Interviewer: The target is a DUF2642 domain-containing protein: MNKFKTDIEIIDWLNSLEWIEEVRVSPVEIVGKISGKTTSIDKEDFALINTYIENRYYILFDSRVICIERFNA

The starting antibody Fv, numbered sequentially along each chain, is: VH: EVQLVQSGAEVKKPGSSVKVSCKASGYTFSNYYISWVRQAPGQGLEWMGEIIPIYGSAYYAQKFQGRVTITADESTSTAYMELSSLRSEDTAVYYCARVPFKGGRALDYWGQGTLVTVSS VL: NFMLTQPHSVSESPGKTVTISCTRSSGSIGKKSLQWYQQRPGSAPTTVIYRASNRPSGVPDRFSGSIDSSSNSASLTISGLKTEDEADYYCQSSDSIAYGPVFGGGTKLTVL

The predicted pose of the binder on its target:
Amino acid sequence: MNKFKTDIEIIDWLNSLEWIEEVRVSPVEIVGKISGKTTSIDKEDFALINTYIENRYYILFDSRVICIERFNA
Amino acid sequence: EVQLVQSGAEVKKPGSSVKVSCKASGYTFSNYYISWVRQAPGQGLEWMGEIIPIYGSAYYAQKFQGRVTITADESTSTAYMELSSLRSEDTAVYYCARVPFKGGRALDYWGQGTLVTVSS
Amino acid sequence: NFMLTQPHSVSESPGKTVTISCTRSSGSIGKKSLQWYQQRPGSAPTTVIYRASNRPSGVPDRFSGSIDSSSNSASLTISGLKTEDEADYYCQSSDSIAYGPVFGGGTKLTVL
């Protein structure tokens, strides 16, 4: 598996995740809303995040979001 | 209440172009993308292309590549589809539809449709 | 790329149950993107099922959807048929934003 190179790949990937319930886009970030049923992100999902996104993200669990830097900003 | 209101019906001659507008209201325009689908009389639904308004990025069905241009104006919450080099087989109802970024990629709200008639 | 194949027409009597099939030509049919739309003449389509089996608000529970992996197909089932159910029905799936939606050819439902 290779890192994503486009914003569309990020959006399509977030769309596929059960722990993401909503996706929003802004000029600077792609934002996934974390499902209220999700209490933690498991080791396998973190491995995928680090493979696809690397360090271009942050997670705010209290706010229930993962924020991913856009490529086309 | 989400609404997509399209421009009125048009009668066009072969070889001309048509530009159909789709004005969105009742939601944050940049949080969704817009898909364009047409339907010839008595026929099924045919995808033409789509646009992500906040990015200005458009994707087109291969059949329409080179003839269709899809744009969006965020300040007016309006998407546009322009089809050039019109032929009689382009006679159809043209729809815009909204698609969420999350979910099954359902076209969840549709415009009322715009009849474009191409006749010589 | 793939195609979705539907029967051209189906018919059934009021009060009965009808099933409309949607078969995917290549790649596995999955529940993540499988929609059904209802279209009455002169009107835009409306969603009756999304993600294979979910009903939007306002759609009666007599509409249901399912996936059969062995035949690589989806089904729309309408029980307790009413005359207002007479319409064209389309299945649709999309594997990516970049490739757009694929629609089935449509099925005309007649309620006799």

Designer: Every structure and change in binding here is predicted, not measured.

Interviewer: Light-chain A98, in CDR-L3, grazes target I8. Does A to G at position 98 at least match the starting design?

Designer: No, its predicted binding falls short. The variant has no reliable pose, and so faint a contact hardly explains the loss.

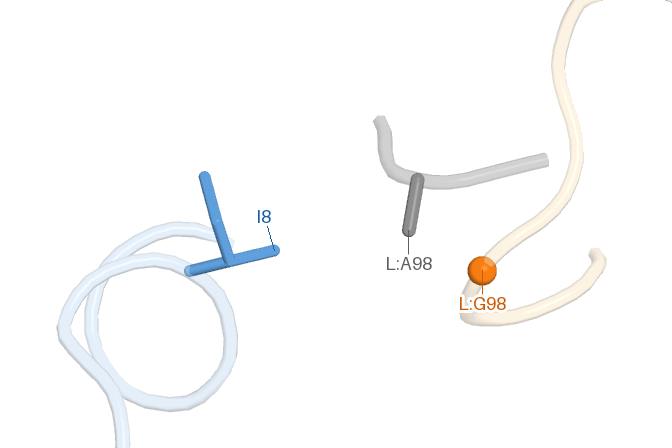
Light-chain A to G at position 98, overlaid near target I8, with old side chains gray, new ones orange and target residues blue. These views use one predicted model apiece and draw its polar contacts as dashes; the discussion ignores those that don't recur across predictions.

Interviewer: Heavy-chain R105 forms a salt bridge with target D12. Light-chain I97 touches target I8 and I11, and its backbone hydrogen-bonds to D12. How do R to H at position 105 and I to Y at position 97 together alter the interaction?

Designer: The predicted interaction is diminished, and the pose is uncertain. Mostly neutral histidine may lose the salt bridge, or tyrosine may crowd the helix, but neither edit is isolated.

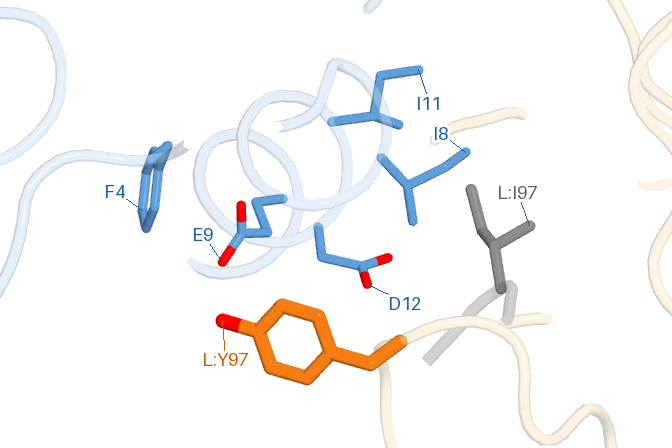
Light-chain I to Y at position 97, overlaid near target I8, I11 and D12.

Interviewer: Heavy-chain Y55 touches target D7, V25 and R70. Heavy-chain K102 hydrogen-bonds to the target backbone at L14, N15, L17 and I20, and lies along I20 to V23. Is Y to F at position 55 with K to S at position 102 bad news?

Designer: No, good news: predicted binding rises, making this the current lead. F55 adds target I8 and I11, S102 hydrogen-bonds to the backbone of target V23, and heavy-chain F101 gains a backbone hydrogen bond to target N15. Better nonpolar packing or a closer fit to the strand could be responsible, so neither edit gets sole credit.

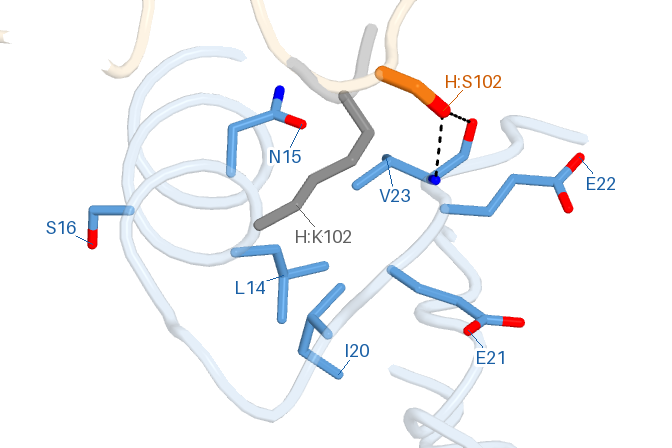
Heavy-chain K to S at position 102, near target N15, I20 and V23.

Interviewer: Heavy-chain Y59, in CDR-H2, rests against target I8. With Y to A at position 59, would binding get stronger?

Designer: No, it is predicted to weaken sharply. No clear pose emerges, but alanine is probably too short to cover I8.

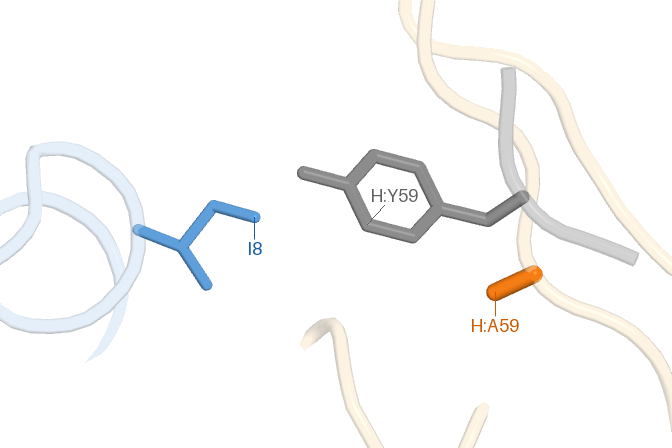
Heavy-chain Y to A at position 59, near target I8.

Interviewer: Light-chain S96 hydrogen-bonds to target D12. Is S to H at position 96 at least as good as the current lead?

Designer: No, it falls short in the prediction. Histidine keeps the hydrogen bond and adds packing against D12, so the contacts don't explain the drop.

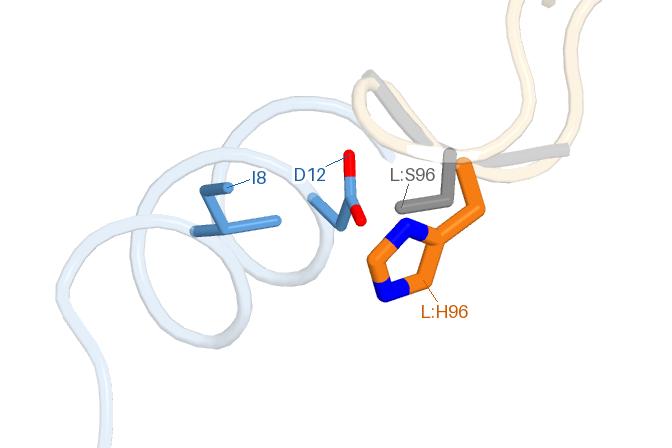
Light-chain S to H at position 96, near target I8 and D12.

Interviewer: Heavy-chain S102, in CDR-H3, bonds to the backbone of target V23. What does S to I at position 102 do?

Designer: The computed interaction is greatly diminished, with no dependable pose. Isoleucine lacks serine's hydroxyl and probably leaves that backbone without a partner.

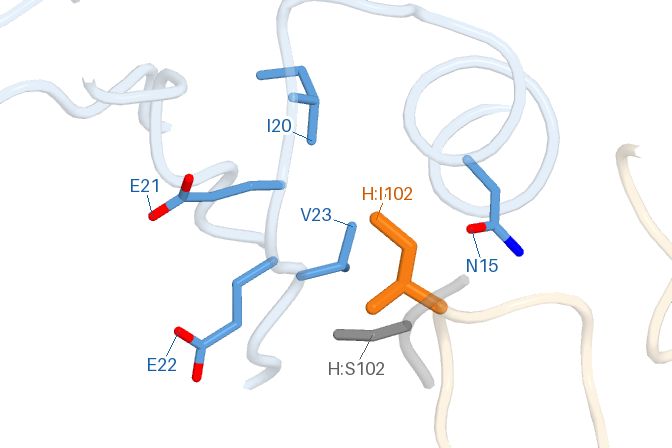
Heavy-chain S to I at position 102, near target E21, E22 and V23.

Interviewer: Heavy-chain G103 makes a backbone hydrogen bond to target N15. Is G to L at position 103 bad news?

Designer: Yes, predicted binding suffers. Leucine's placement is unclear, but the loop may need glycine's flexibility or small size to approach N15.

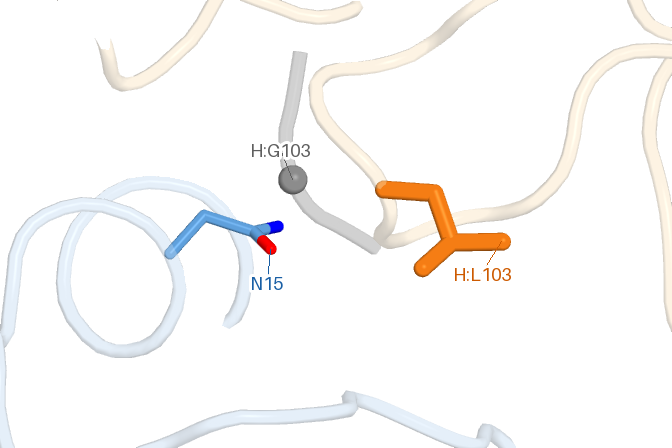
Heavy-chain G to L at position 103, near target N15.

Interviewer: Back to light-chain S96 and its hydrogen bond to target D12. Would S to E at position 96 strengthen binding?

Designer: No, it is expected to weaken instead. The pose is unresolved, though glutamate plausibly repels the similarly charged D12.

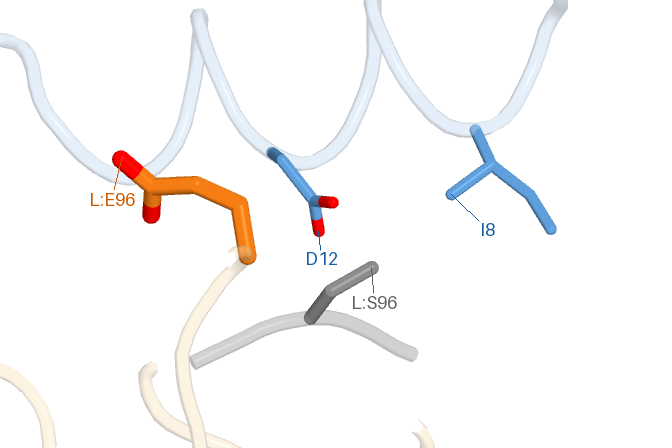
Light-chain S to E at position 96, overlaid near target I8 and D12.

Interviewer: Heavy-chain G103 bonds to target N15, and light-chain A98 now sits against target I8. Does G to T at position 103 with A to N at position 98 match the current lead?

Designer: No, predicted binding falls far short, without a settled pose. Threonine may restrict the loop, and polar asparagine may suit I8 poorly, but their effects can't be separated.

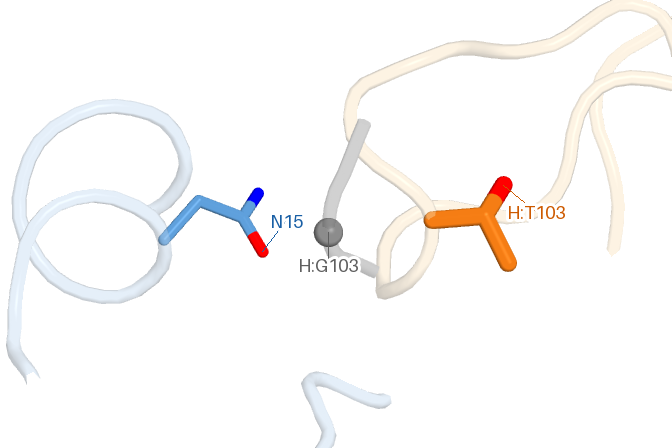
Heavy-chain G to T at position 103, overlaid near target N15.

Interviewer: Heavy-chain F55 contacts target D7, I8, I11, V25 and R70. How does F to N at position 55 alter the interaction?

Designer: The modelled interaction is much weaker. The new contacts are uncertain, but a small amide seems a poor replacement for a ring on this largely nonpolar patch.

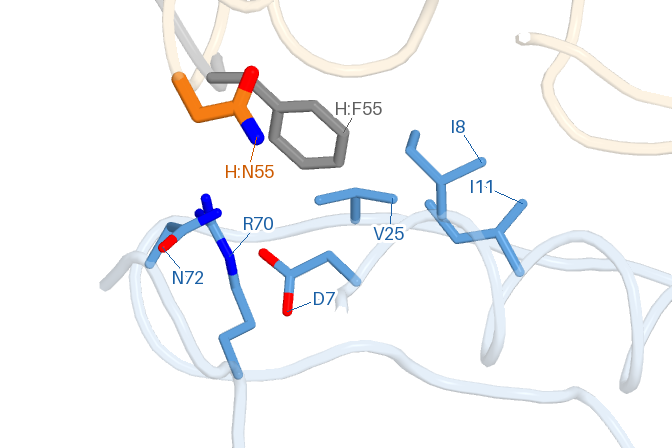
Heavy-chain F to N at position 55, near target D7, I8, I11, V25 and R70.

Interviewer: Heavy-chain F101 lies against target I11, V23 and V25, with a backbone bond to N15. Light-chain D95 only brushes target D12. Is F to M at position 101 with D to Y at position 95 bad news?

Designer: Yes, predicted binding suffers badly, and no pose is convincing. Losing the ring that spans helix and strand may matter, though the bulky tyrosine could also be responsible.

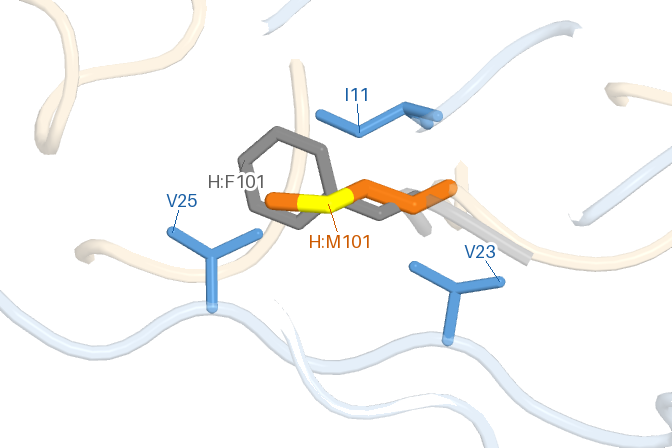
Heavy-chain F to M at position 101, near target I11, V23 and V25.

Interviewer: Take heavy-chain S102 again, bonded to the backbone of target V23. Would S to E at position 102 bind more strongly?

Designer: No, it is predicted to bind far more weakly. Glutamate can't be placed reliably, but it would probably bring negative charge near target E21 and E22.

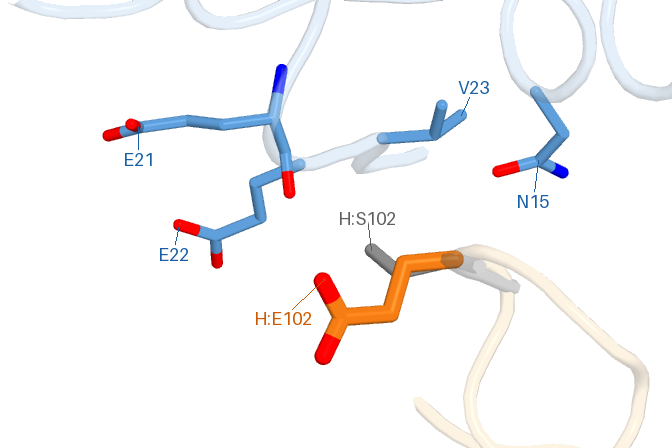
Heavy-chain S to E at position 102, overlaid near target E21, E22 and V23.

Interviewer: Light-chain S94, in CDR-L3, has no consistent target contact. Does S to L at position 94 clear the bar set by the current lead?

Designer: Yes, it surpasses it in predicted binding and becomes the current lead. Leucine packs against target D12, and the pose shifts. Heavy-chain Y33 gains target I8 and I11, while heavy-chain F55 trades target I11 for I30. Heavy-chain I54 loses target V25, and light-chain S96 loses its bond to D12. The benefit may come from leucine's packing, the rearrangement or both.

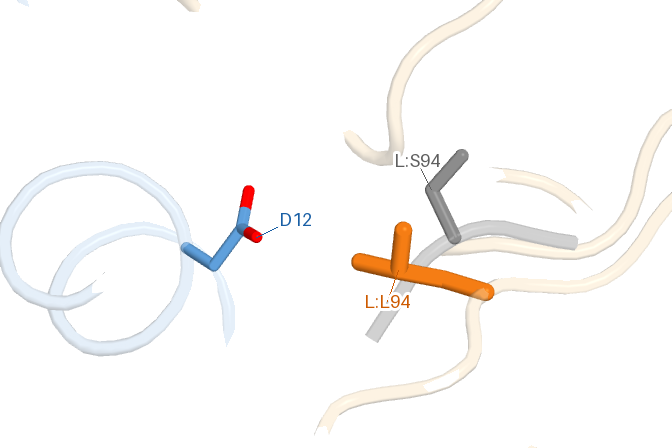
Light-chain S to L at position 94, near target D12, with the old binder laid onto the new pose.

Interviewer: Heavy-chain E50 touches target I8, and heavy-chain F55 touches target D7, V25, I30 and R70. What do E to Y at position 50 and F to A at position 55 do together?

Designer: The predicted interaction is greatly diminished, leaving the pose in doubt. Losing the ring at 55 is a plausible cause, as with asparagine, but tyrosine might also crowd I8.

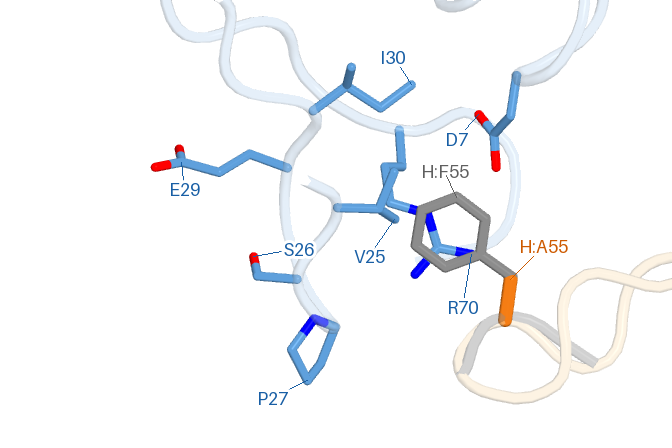
Heavy-chain F to A at position 55, near target D7, V25, I30 and R70.

Interviewer: Heavy-chain Y33, in CDR-H1, leans on target I8 and I11. Is Y to M at position 33 bad news?

Designer: No, very good news: predicted binding rises greatly, and this becomes the current lead. Methionine keeps only I8, so the contacts alone don't explain the gain. A flexible nonpolar chain may fit there more comfortably than a rigid ring.

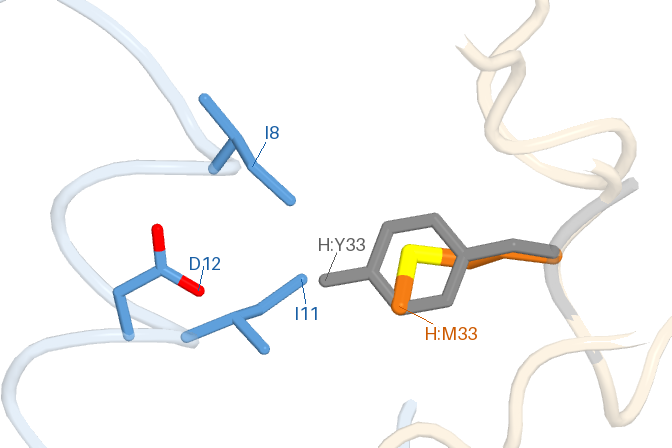
Heavy-chain Y to M at position 33, near target I8, I11 and D12.

Interviewer: Heavy-chain F55 touches target D7, V25, I30 and R70, now with a backbone bond to R70. Heavy-chain G103 still bonds to target N15. Would F to M at position 55 with G to P at position 103 strengthen binding?

Designer: No, it is predicted to weaken severely, with no trustworthy pose. Methionine gives up the flat ring, while proline stiffens the backbone and removes its amide hydrogen. Either could hurt.

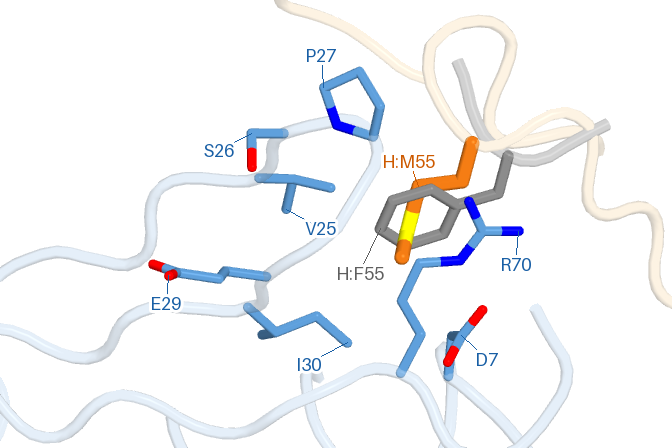
Heavy-chain F to M at position 55, near target D7, V25, I30 and R70.

Interviewer: Light-chain A98 now makes no lasting target contact. In this setting, is A to G at position 98 at least as good as the current lead?

Designer: Yes, it roughly matches it in predicted binding, though the edit isn't carried forward. Glycine's backbone hydrogen-bonds to target D12, and light-chain I97 gains target F4, E9 and D12, while light-chain Y99 loses its packing against E9. These changes may cancel out. The same edit is unfavorable in the starting design, so its effect seems to depend on its surroundings.

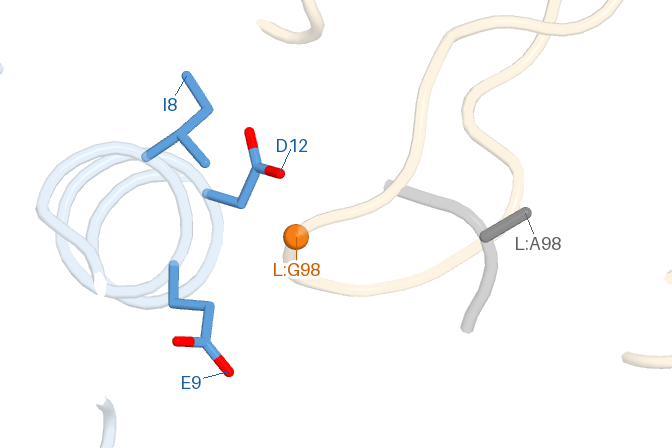
Light-chain A to G at position 98, near target I8, E9 and D12, with the old binder laid onto the new pose.

Interviewer: Which variant ranks best overall?

Designer: The one with heavy-chain M33, F55 and S102 and light-chain L94, predicted to bind far better than the start, with a confidently modelled interface: VH: EVQLVQSGAEVKKPGSSVKVSCKASGYTFSNYMISWVRQAPGQGLEWMGEIIPIFGSAYYAQKFQGRVTITADESTSTAYMELSSLRSEDTAVYYCARVPFSGGRALDYWGQGTLVTVSS VL: NFMLTQPHSVSESPGKTVTISCTRSSGSIGKKSLQWYQQRPGSAPTTVIYRASNRPSGVPDRFSGSIDSSSNSASLTISGLKTEDEADYYCQSLDSIAYGPVFGGGTKLTVL

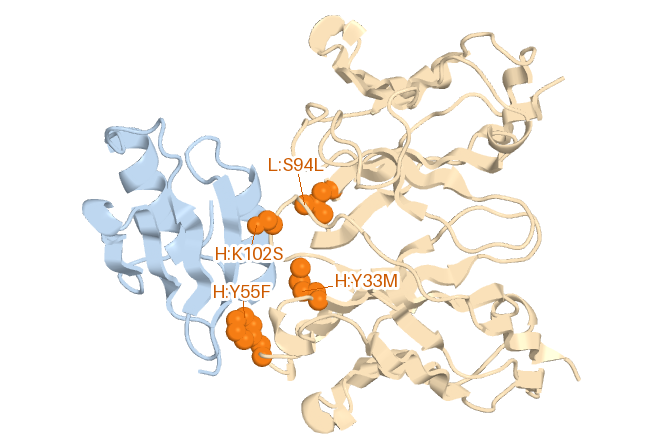
The whole final complex, target pale blue and binder pale orange, with side chains that differ from the start as orange spheres.

Interviewer: What does this target want from a binder?

Designer: The predictions favor nonpolar cover across its helix and strands. On the heavy chain, that means flexible M33 and aromatic Y59 against target I8, the F55 ring against target V25 and I30, and the F101 ring across target I11, V23 and V25.

They also favor small residues at heavy-chain positions 102 and 103: serine to hydrogen-bond with the backbone of target V23, and glycine to approach target N15. Target D12 takes a salt bridge from heavy-chain R105 and packing from light-chain L94, while light-chain K32 and Y99 add hydrogen bonds to the target's loop backbone and E9, respectively.

They argue against removing the rings at heavy-chain 55 or 59, putting isoleucine or glutamate at heavy-chain 102, enlarging heavy-chain G103, or placing histidine or glutamate at light-chain 96.